Q: The target is the manganese transport regulator from Bacillota: MATEDFFTFSEYMKKEYDTLTASMEDYLEMIYRLSQQIGFTRIHELAKALNVQPPSATKMVQKLSELKFVNYEKYGIIILTDSGKTMGKYLLKRHNIIEGFFKVLGISDSVLEQTEKVEHTISNETVEYMEDFISFIQERPDIISDFDLFRKNRKNK
The starting nanobody, numbered sequentially like the target, is: DVQLVESGGGLVQPGGSLRLSCAASGRTFSLYAMGWFRQAPGKAREFVVAINSEGETKDAVSLEGRFTISRDNAKNTVYLQINSLRPEDTAVYYCASDTSFIELLPFHERMYDYWGQGTLVTVSS

In silico complex, binder last:
Amino acid sequence: MATEDFFTFSEYMKKEYDTLTASMEDYLEMIYRLSQQIGFTRIHELAKALNVQPPSATKMVQKLSELKFVNYEKYGIIILTDSGKTMGKYLLKRHNIIEGFFKVLGISDSVLEQTEKVEHTISNETVEYMEDFISFIQERPDIISDFDLFRKNRKNK
Amino acid sequence: DVQLVESGGGLVQPGGSLRLSCAASGRTFSLYAMGWFRQAPGKAREFVVAINSEGETKDAVSLEGRFTISRDNAKNTVYLQINSLRPEDTAVYYCASDTSFIELLPFHERMYDYWGQGTLVTVSS
């Protein structure tokens, strides 16, 4: 008889995330963003993008290198490994879906801040439902205006 | 911050064609979803066409396929090809970008974070 040894897709992705801190995720996501056009980024570019000091960025990049997500090369060059690309792409997609969901709701202030606060803890299954909802309304443009009217009527009461 | 600068607007004859350009700042351009909107005098801004980071596109059905978006990631530029121009196409055309919906095709203006100043297209009557 078999036990239940296999995780759902959501549980699998959560398990991979339990090996990374929130700070590590932010770094890896940003390295992915900055590497897209030319295949690499640099410590100073990363530190500027994250608003941290270069020595702090160097320490974290070395840690990510020990975990095999990046190769840290001469002259401060940072290159993602295949593992780093896979994880970075996922982290960016998750961030973008959550931020996009907030925008669809009509939130304009602090969208980025709210996204960054929740993205490290929200389940992958929830993110998938958020993505499906966004896709659903993209083919139904009147839903956004109907929702806005609904909200306006509630606020006026 | 992303800066967007449209160019290529001008006066055209009905039935003509025009290509608008939108130059974008930033080394992460290849991750952006990009879109074109337009605003005719006295009307609300309306969606024209979008392209995501993977190169998929979606246009407004009412425009009958006369508007085609493309992107050149090496030049950080998005283009809008407008064919079979009609007088009702007269409007200010805006380029917009969104770093959140990179795999989706955003169709609503509030989904876009950054906007250009616009370029005027006038189709003579």

A: All structures and effects here are computed predictions, assessed at the binding interface rather than measured.

Q: What does the first trial, F107A in the binder's CDR3, do?

A: The predicted effect is neutral, and the starting design stays as the working design. Phenylalanine lies against target Q138 and P141, while alanine only grazes Q138, so the ring seems dispensable.

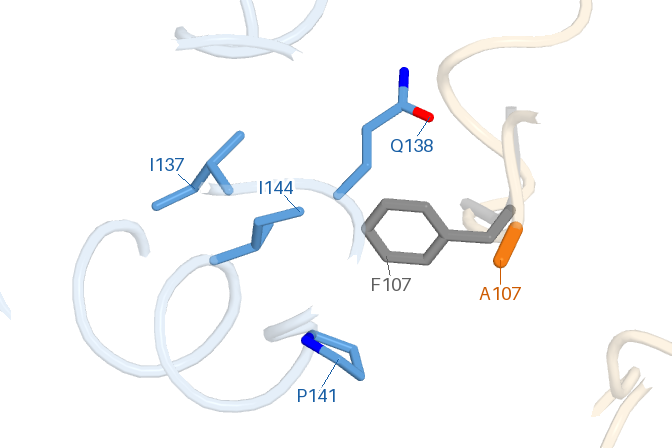
F107A near target Q138 and P141, with the old side chain gray, the new one orange and target residues blue. The close-ups each come from a single predicted structure, whose polar contacts are dashed; the description keeps to bonds found in a majority of the models.

Q: What about T99I with F101W, both in CDR3?

A: Neither is kept, as the predicted effect is neutral. I99 brushes target R33 as well as N96, but W101 loses the phenylalanine's contact with target G100. Binder E103 and L104 gain backbone hydrogen bonds to target Q138 while binder F107 and R110 lose some packing, so the changes may cancel.

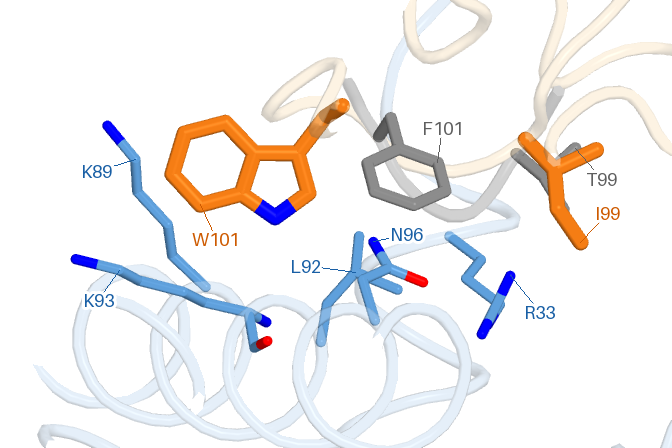
T99I and F101W near target R33 and N96, with the old binder laid onto the new pose.

Q: And L31V in CDR1 with R110H in CDR3?

A: The predicted effect is strongly negative, with no reliable binding pose. L31 rests on target R33, Q36 and L92. R110 hydrogen-bonds to the backbone of target K103 and V104 and forms a salt bridge with D148. Both replacements are shorter, and histidine is mostly uncharged, so either could be responsible.

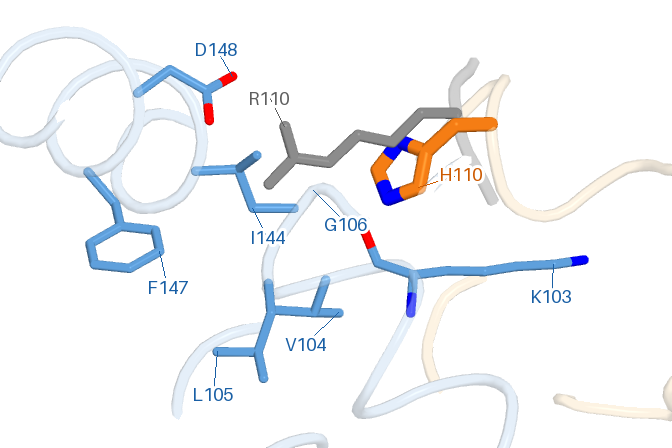
R110H near target K103, V104 and D148.

Q: How do S30G in CDR1 and P106N in CDR3 fare?

A: They are neutral in the prediction and are dropped. Glycine gives up faint contact with target Q36 and Q37. Asparagine adds a hydrogen bond to target Q138, perhaps offset by binder F107 leaving target P141.

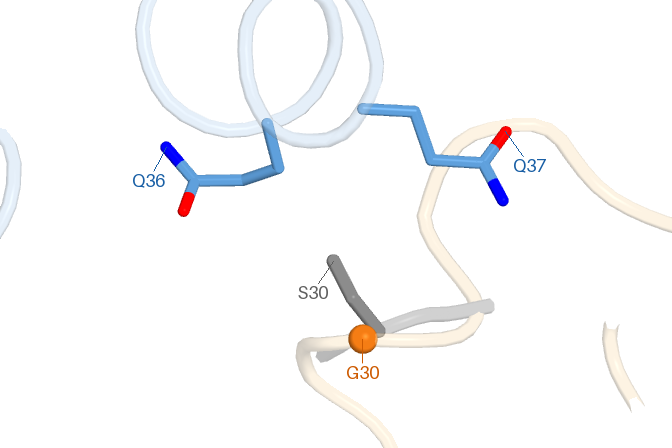
S30G near target Q36 and Q37.

Q: What happens with S100K in CDR3?

A: Its predicted effect is negative, and the pose becomes uncertain. The serine hydrogen-bonds to target E99 and K103. A long, positive lysine may crowd that spot or repel K103.

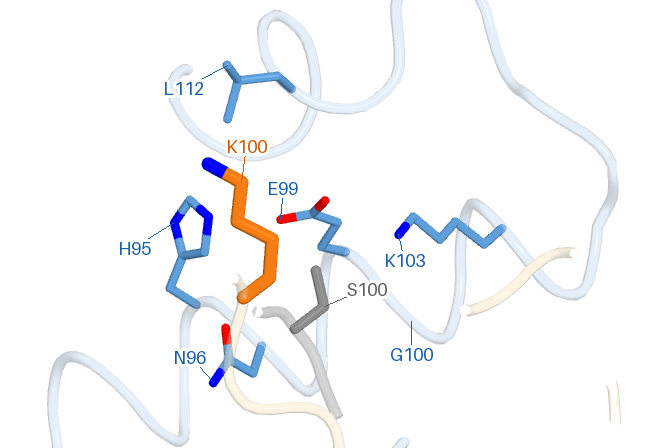
S100K near target E99 and K103.

Q: What if T99I is paired with L105I in CDR3?

A: The predicted effect is positive, and both enter the working design. I99 again skims target R33 and N96, while I105, like leucine, hardly meets target Q138. Binder F107 shifts from target P141 to E139. These small changes do not explain the gain.

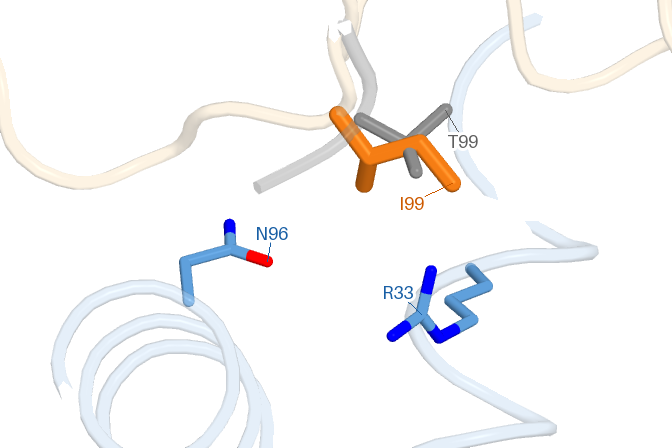
T99I near target R33 and N96.

Q: How about I102L and P106R in CDR3?

A: This pair has a negative predicted effect and no dependable pose. The original residues only graze target N96 and Q138, respectively, so lost contacts say little. Altered branching or the loss of proline's rigidity might disturb the loop, though asparagine was tolerated at 106.

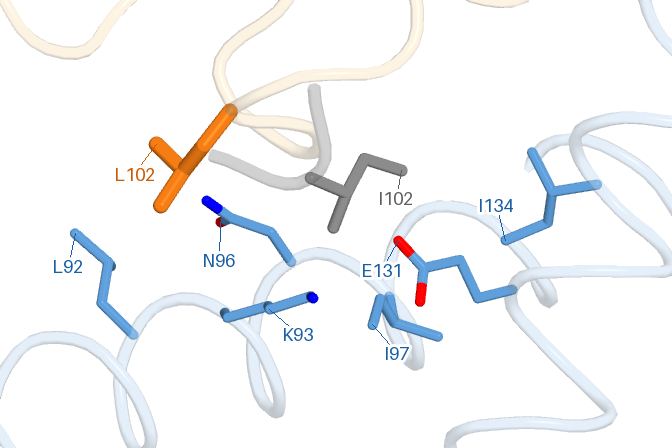
I102L near target L92 and N96, with the variant laid onto the earlier design's pose.

Q: What do I99S and M111T do in CDR3?

A: Their predicted effect is negative. Serine loses the light contact with target R33. M111 lies against target G100, K103, V104 and Q138, with a backbone hydrogen bond to K103, whereas threonine scarcely reaches this patch. Lost nonpolar bulk is a plausible cause, at either position.

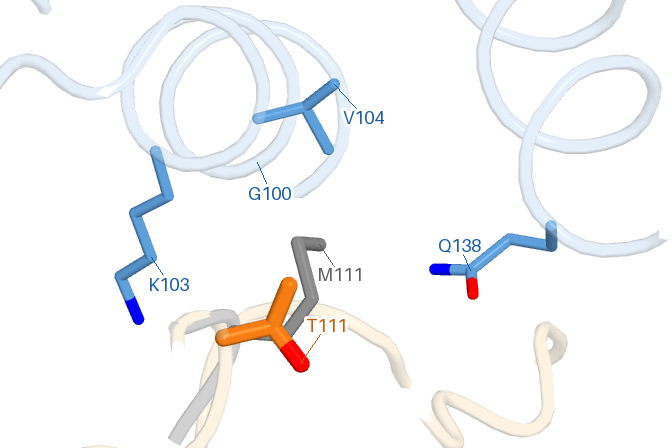
M111T near target G100, K103, V104 and Q138.

Q: And F107A together with M111L?

A: Here the predicted effect is positive, and the working design takes both. A107 gives up target E139 but makes a backbone hydrogen bond to Q138. L111 keeps target G100, V104 and Q138 and exchanges K103 for the nonpolar I134, which should suit leucine. F107A alone was neutral, but on a different background, so the credit cannot be divided.

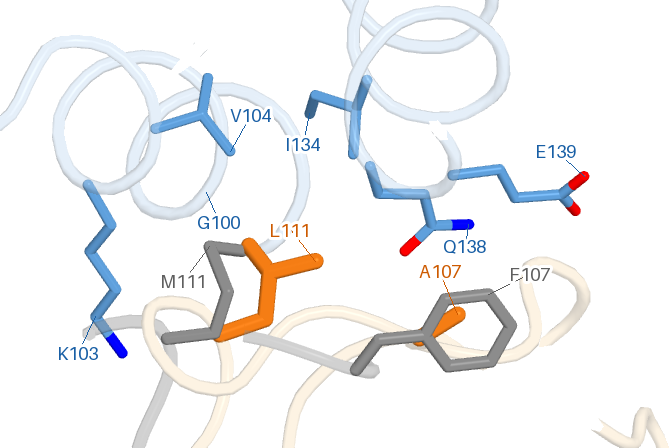
F107A and M111L near target V104, I134 and Q138.

Q: What does L31F do in CDR1?

A: The prediction is neutral, so leucine stays. Either side chain leans on target Q36, suggesting that the ring adds little. Elsewhere, binder S100 gains packing on target N96, while binder E54 loses its salt bridge with target K89.

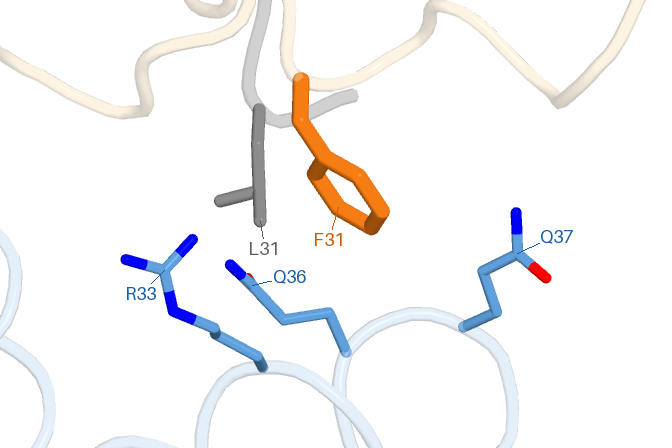
L31F near target R33, Q36 and Q37.

Q: What about Y32L in CDR1, E56S in CDR2 and S100G in CDR3?

A: Together they have a positive predicted effect and join the working design. Binder positions 32 and 56 have no consistent target contact before or after, and glycine keeps serine's backbone hydrogen bond to target N96. The contacts leave this gain unexplained.

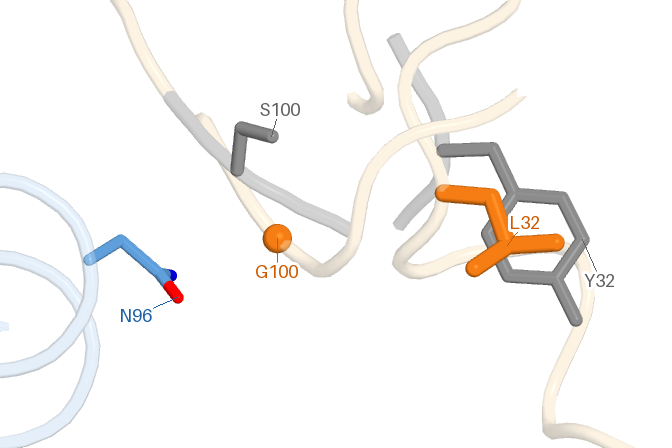
S100G and Y32L, with target N96.

Q: How does K58R in CDR2 do with P106R and R110K in CDR3?

A: The predicted effect is negative by a large margin. R58 retains the salt bridge with target E139. R106 hydrogen-bonds to the backbone of target N96 but brings positive charge near K103. K110 still pairs with target D148, yet trades packing on K103 and V104, and the bond to V104's backbone, for contact with I144. Repulsion and this lost anchoring may both contribute.

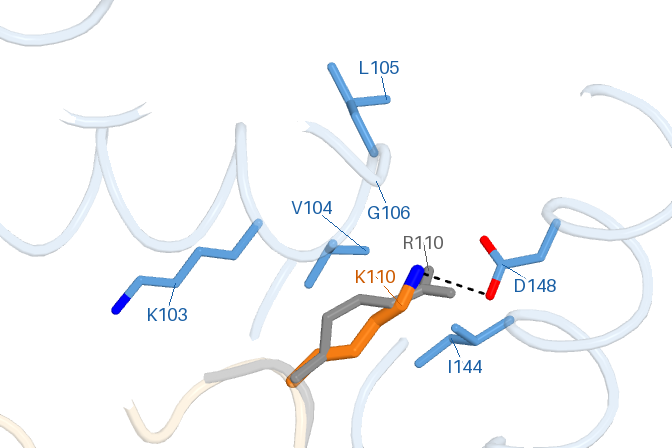
R110K near target K103, V104, I144 and D148.

Q: And I99L, G100S and A107P, all in CDR3?

A: A large negative effect is predicted. L99 only brushes target R33 and N96, and S100 lacks glycine's backbone hydrogen bond to N96. P107 loses the backbone bond to target Q138, possibly because proline has no amide hydrogen to donate. Binder H108 and L111 also slip off Q138. No single substitution can be blamed.

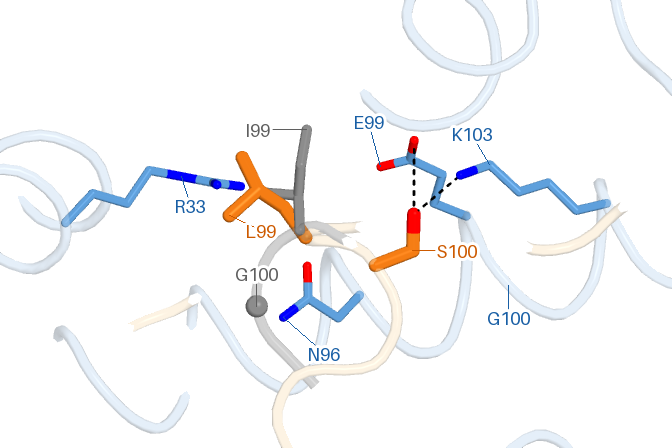
I99L and G100S near target R33 and N96.

Q: What does F101W do by itself?

A: Its predicted effect is positive, and it is carried forward. Phenylalanine sits against target N96 and I97, while the broader tryptophan covers N96 and G100. In CDR1, R27 gains a hydrogen bond to target L34's backbone and a salt bridge with E45, and F29 makes a backbone bond to target Q37. The binder appears to settle differently, despite losing its G100 bond to target N96 and its I102 contact with target L92. The earlier neutral result with T99I suggests that the benefit depends on context.

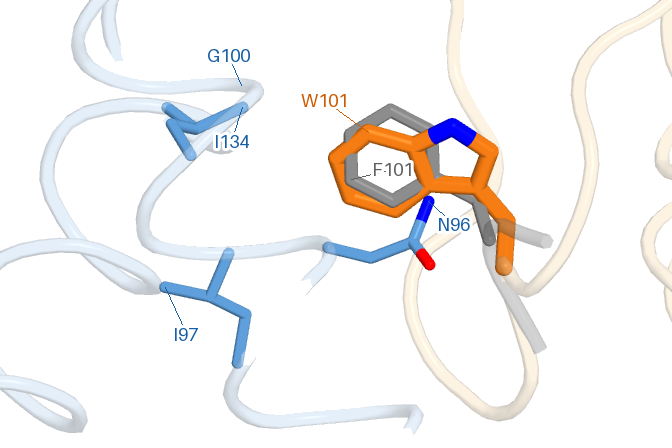
F101W near target N96, I97 and G100.

Q: What about S30R in CDR1 with E54N in CDR2?

A: The pair's predicted effect is negative. Arginine lies more closely against target Q37, but uncharged asparagine cannot keep the salt bridge with target K89. Binder R27 and F29 also lose their bonds to the target, and these losses may outweigh some regained CDR3 contacts.

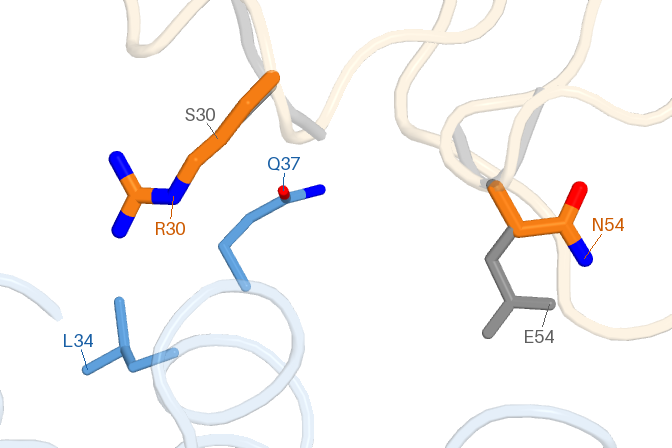
S30R and E54N, with target L34 and Q37 and the old binder laid onto the new pose.

Q: How does L31D fare?

A: It is negative in the prediction. Leucine now nestles among target Y32, R33, Q36 and L92, while aspartate only skims Q36 and Q37. The bonds from binder R27 and F29 disappear too. Since phenylalanine was tolerated, this spot seems to favor nonpolar bulk over a short, charged side chain.

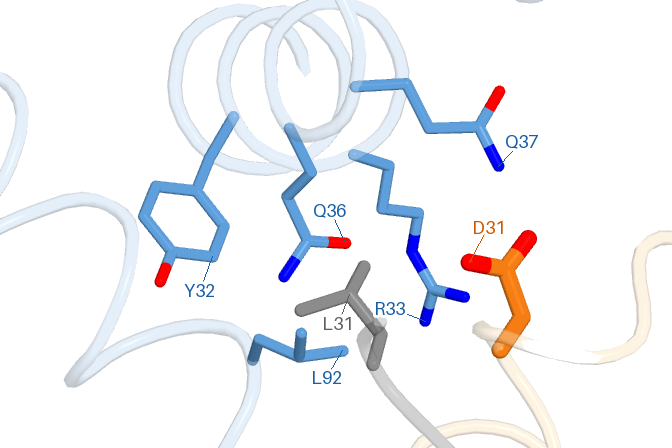
L31D near target Y32, R33, Q36 and L92.

Q: And I105Y with H108Y in CDR3?

A: The predicted effect is strongly negative, and no credible pose emerges. I105 makes a backbone hydrogen bond to target Q138, and H108 fits against Q138, P141 and I144. Either bulky tyrosine might crowd this stretch.

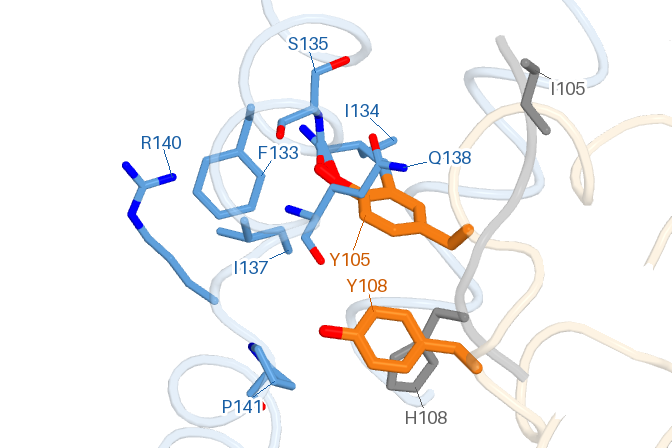
I105Y and H108Y near target I134, Q138 and P141.

Q: What do W101S, I102W and I105H do in CDR3?

A: They have a large negative predicted effect. S101 only grazes target L92 and N96. W102 leaves isoleucine's place by target K89 for N96, I97, G100 and I134, overlapping the site W101 vacates. H105 keeps the backbone bond to target Q138, but binder R27 and F29 lose their bonds. Moving the ring along the loop may shift the whole binder.

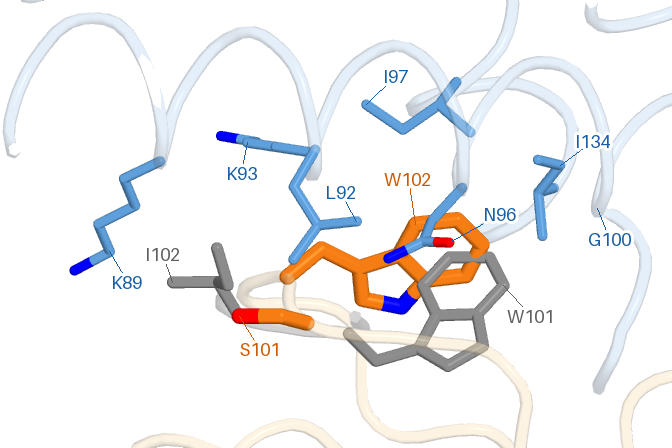
W101S and I102W near target K89, N96, I97 and G100.

Q: Which design is best overall?

A: It is the working design carrying Y32L, E56S, T99I, S100G, F101W, L105I, F107A and M111L. It is predicted to be far better than the start, with a confidently modelled interface.
Its sequence is: DVQLVESGGGLVQPGGSLRLSCAASGRTFSLLAMGWFRQAPGKAREFVVAINSEGSTKDAVSLEGRFTISRDNAKNTVYLQINSLRPEDTAVYYCASDIGWIELIPAHERLYDYWGQGTLVTVSS

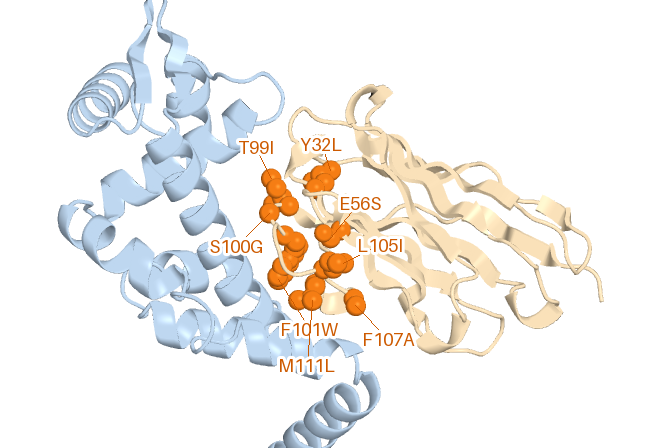
The final complex, with the target pale blue, the binder pale orange and side chains that differ from the start as orange spheres.

Q: What does this target want from a binder?

A: The predictions favor a CDR3 that lays nonpolar side chains across the target's helices: tryptophan at 101 over target N96 and G100, leucine at 104 on I134 and S135, and leucine at 111 by V104 and I134. Binder 100 and 107 do well small, while 99, 105 and 107 make backbone bonds to target N96 or Q138, and H108 covers target P141 and I144. In CDR1, position 31 favors a sizeable nonpolar residue.

Salt bridges surround this core: binder R27 with target E45, E54 with K89, K58 with E139, D98 and D113 with K103, E103 with K93, and R110 with D148. Most are not tested individually.

The predictions argue against lysine at binder 100 and aspartate at 31. Less certainly, because these come in combinations, they disfavor replacing R110, shrinking 101 or 111, arginine at 106, proline at 107, and larger rings at 102, 105 or 108.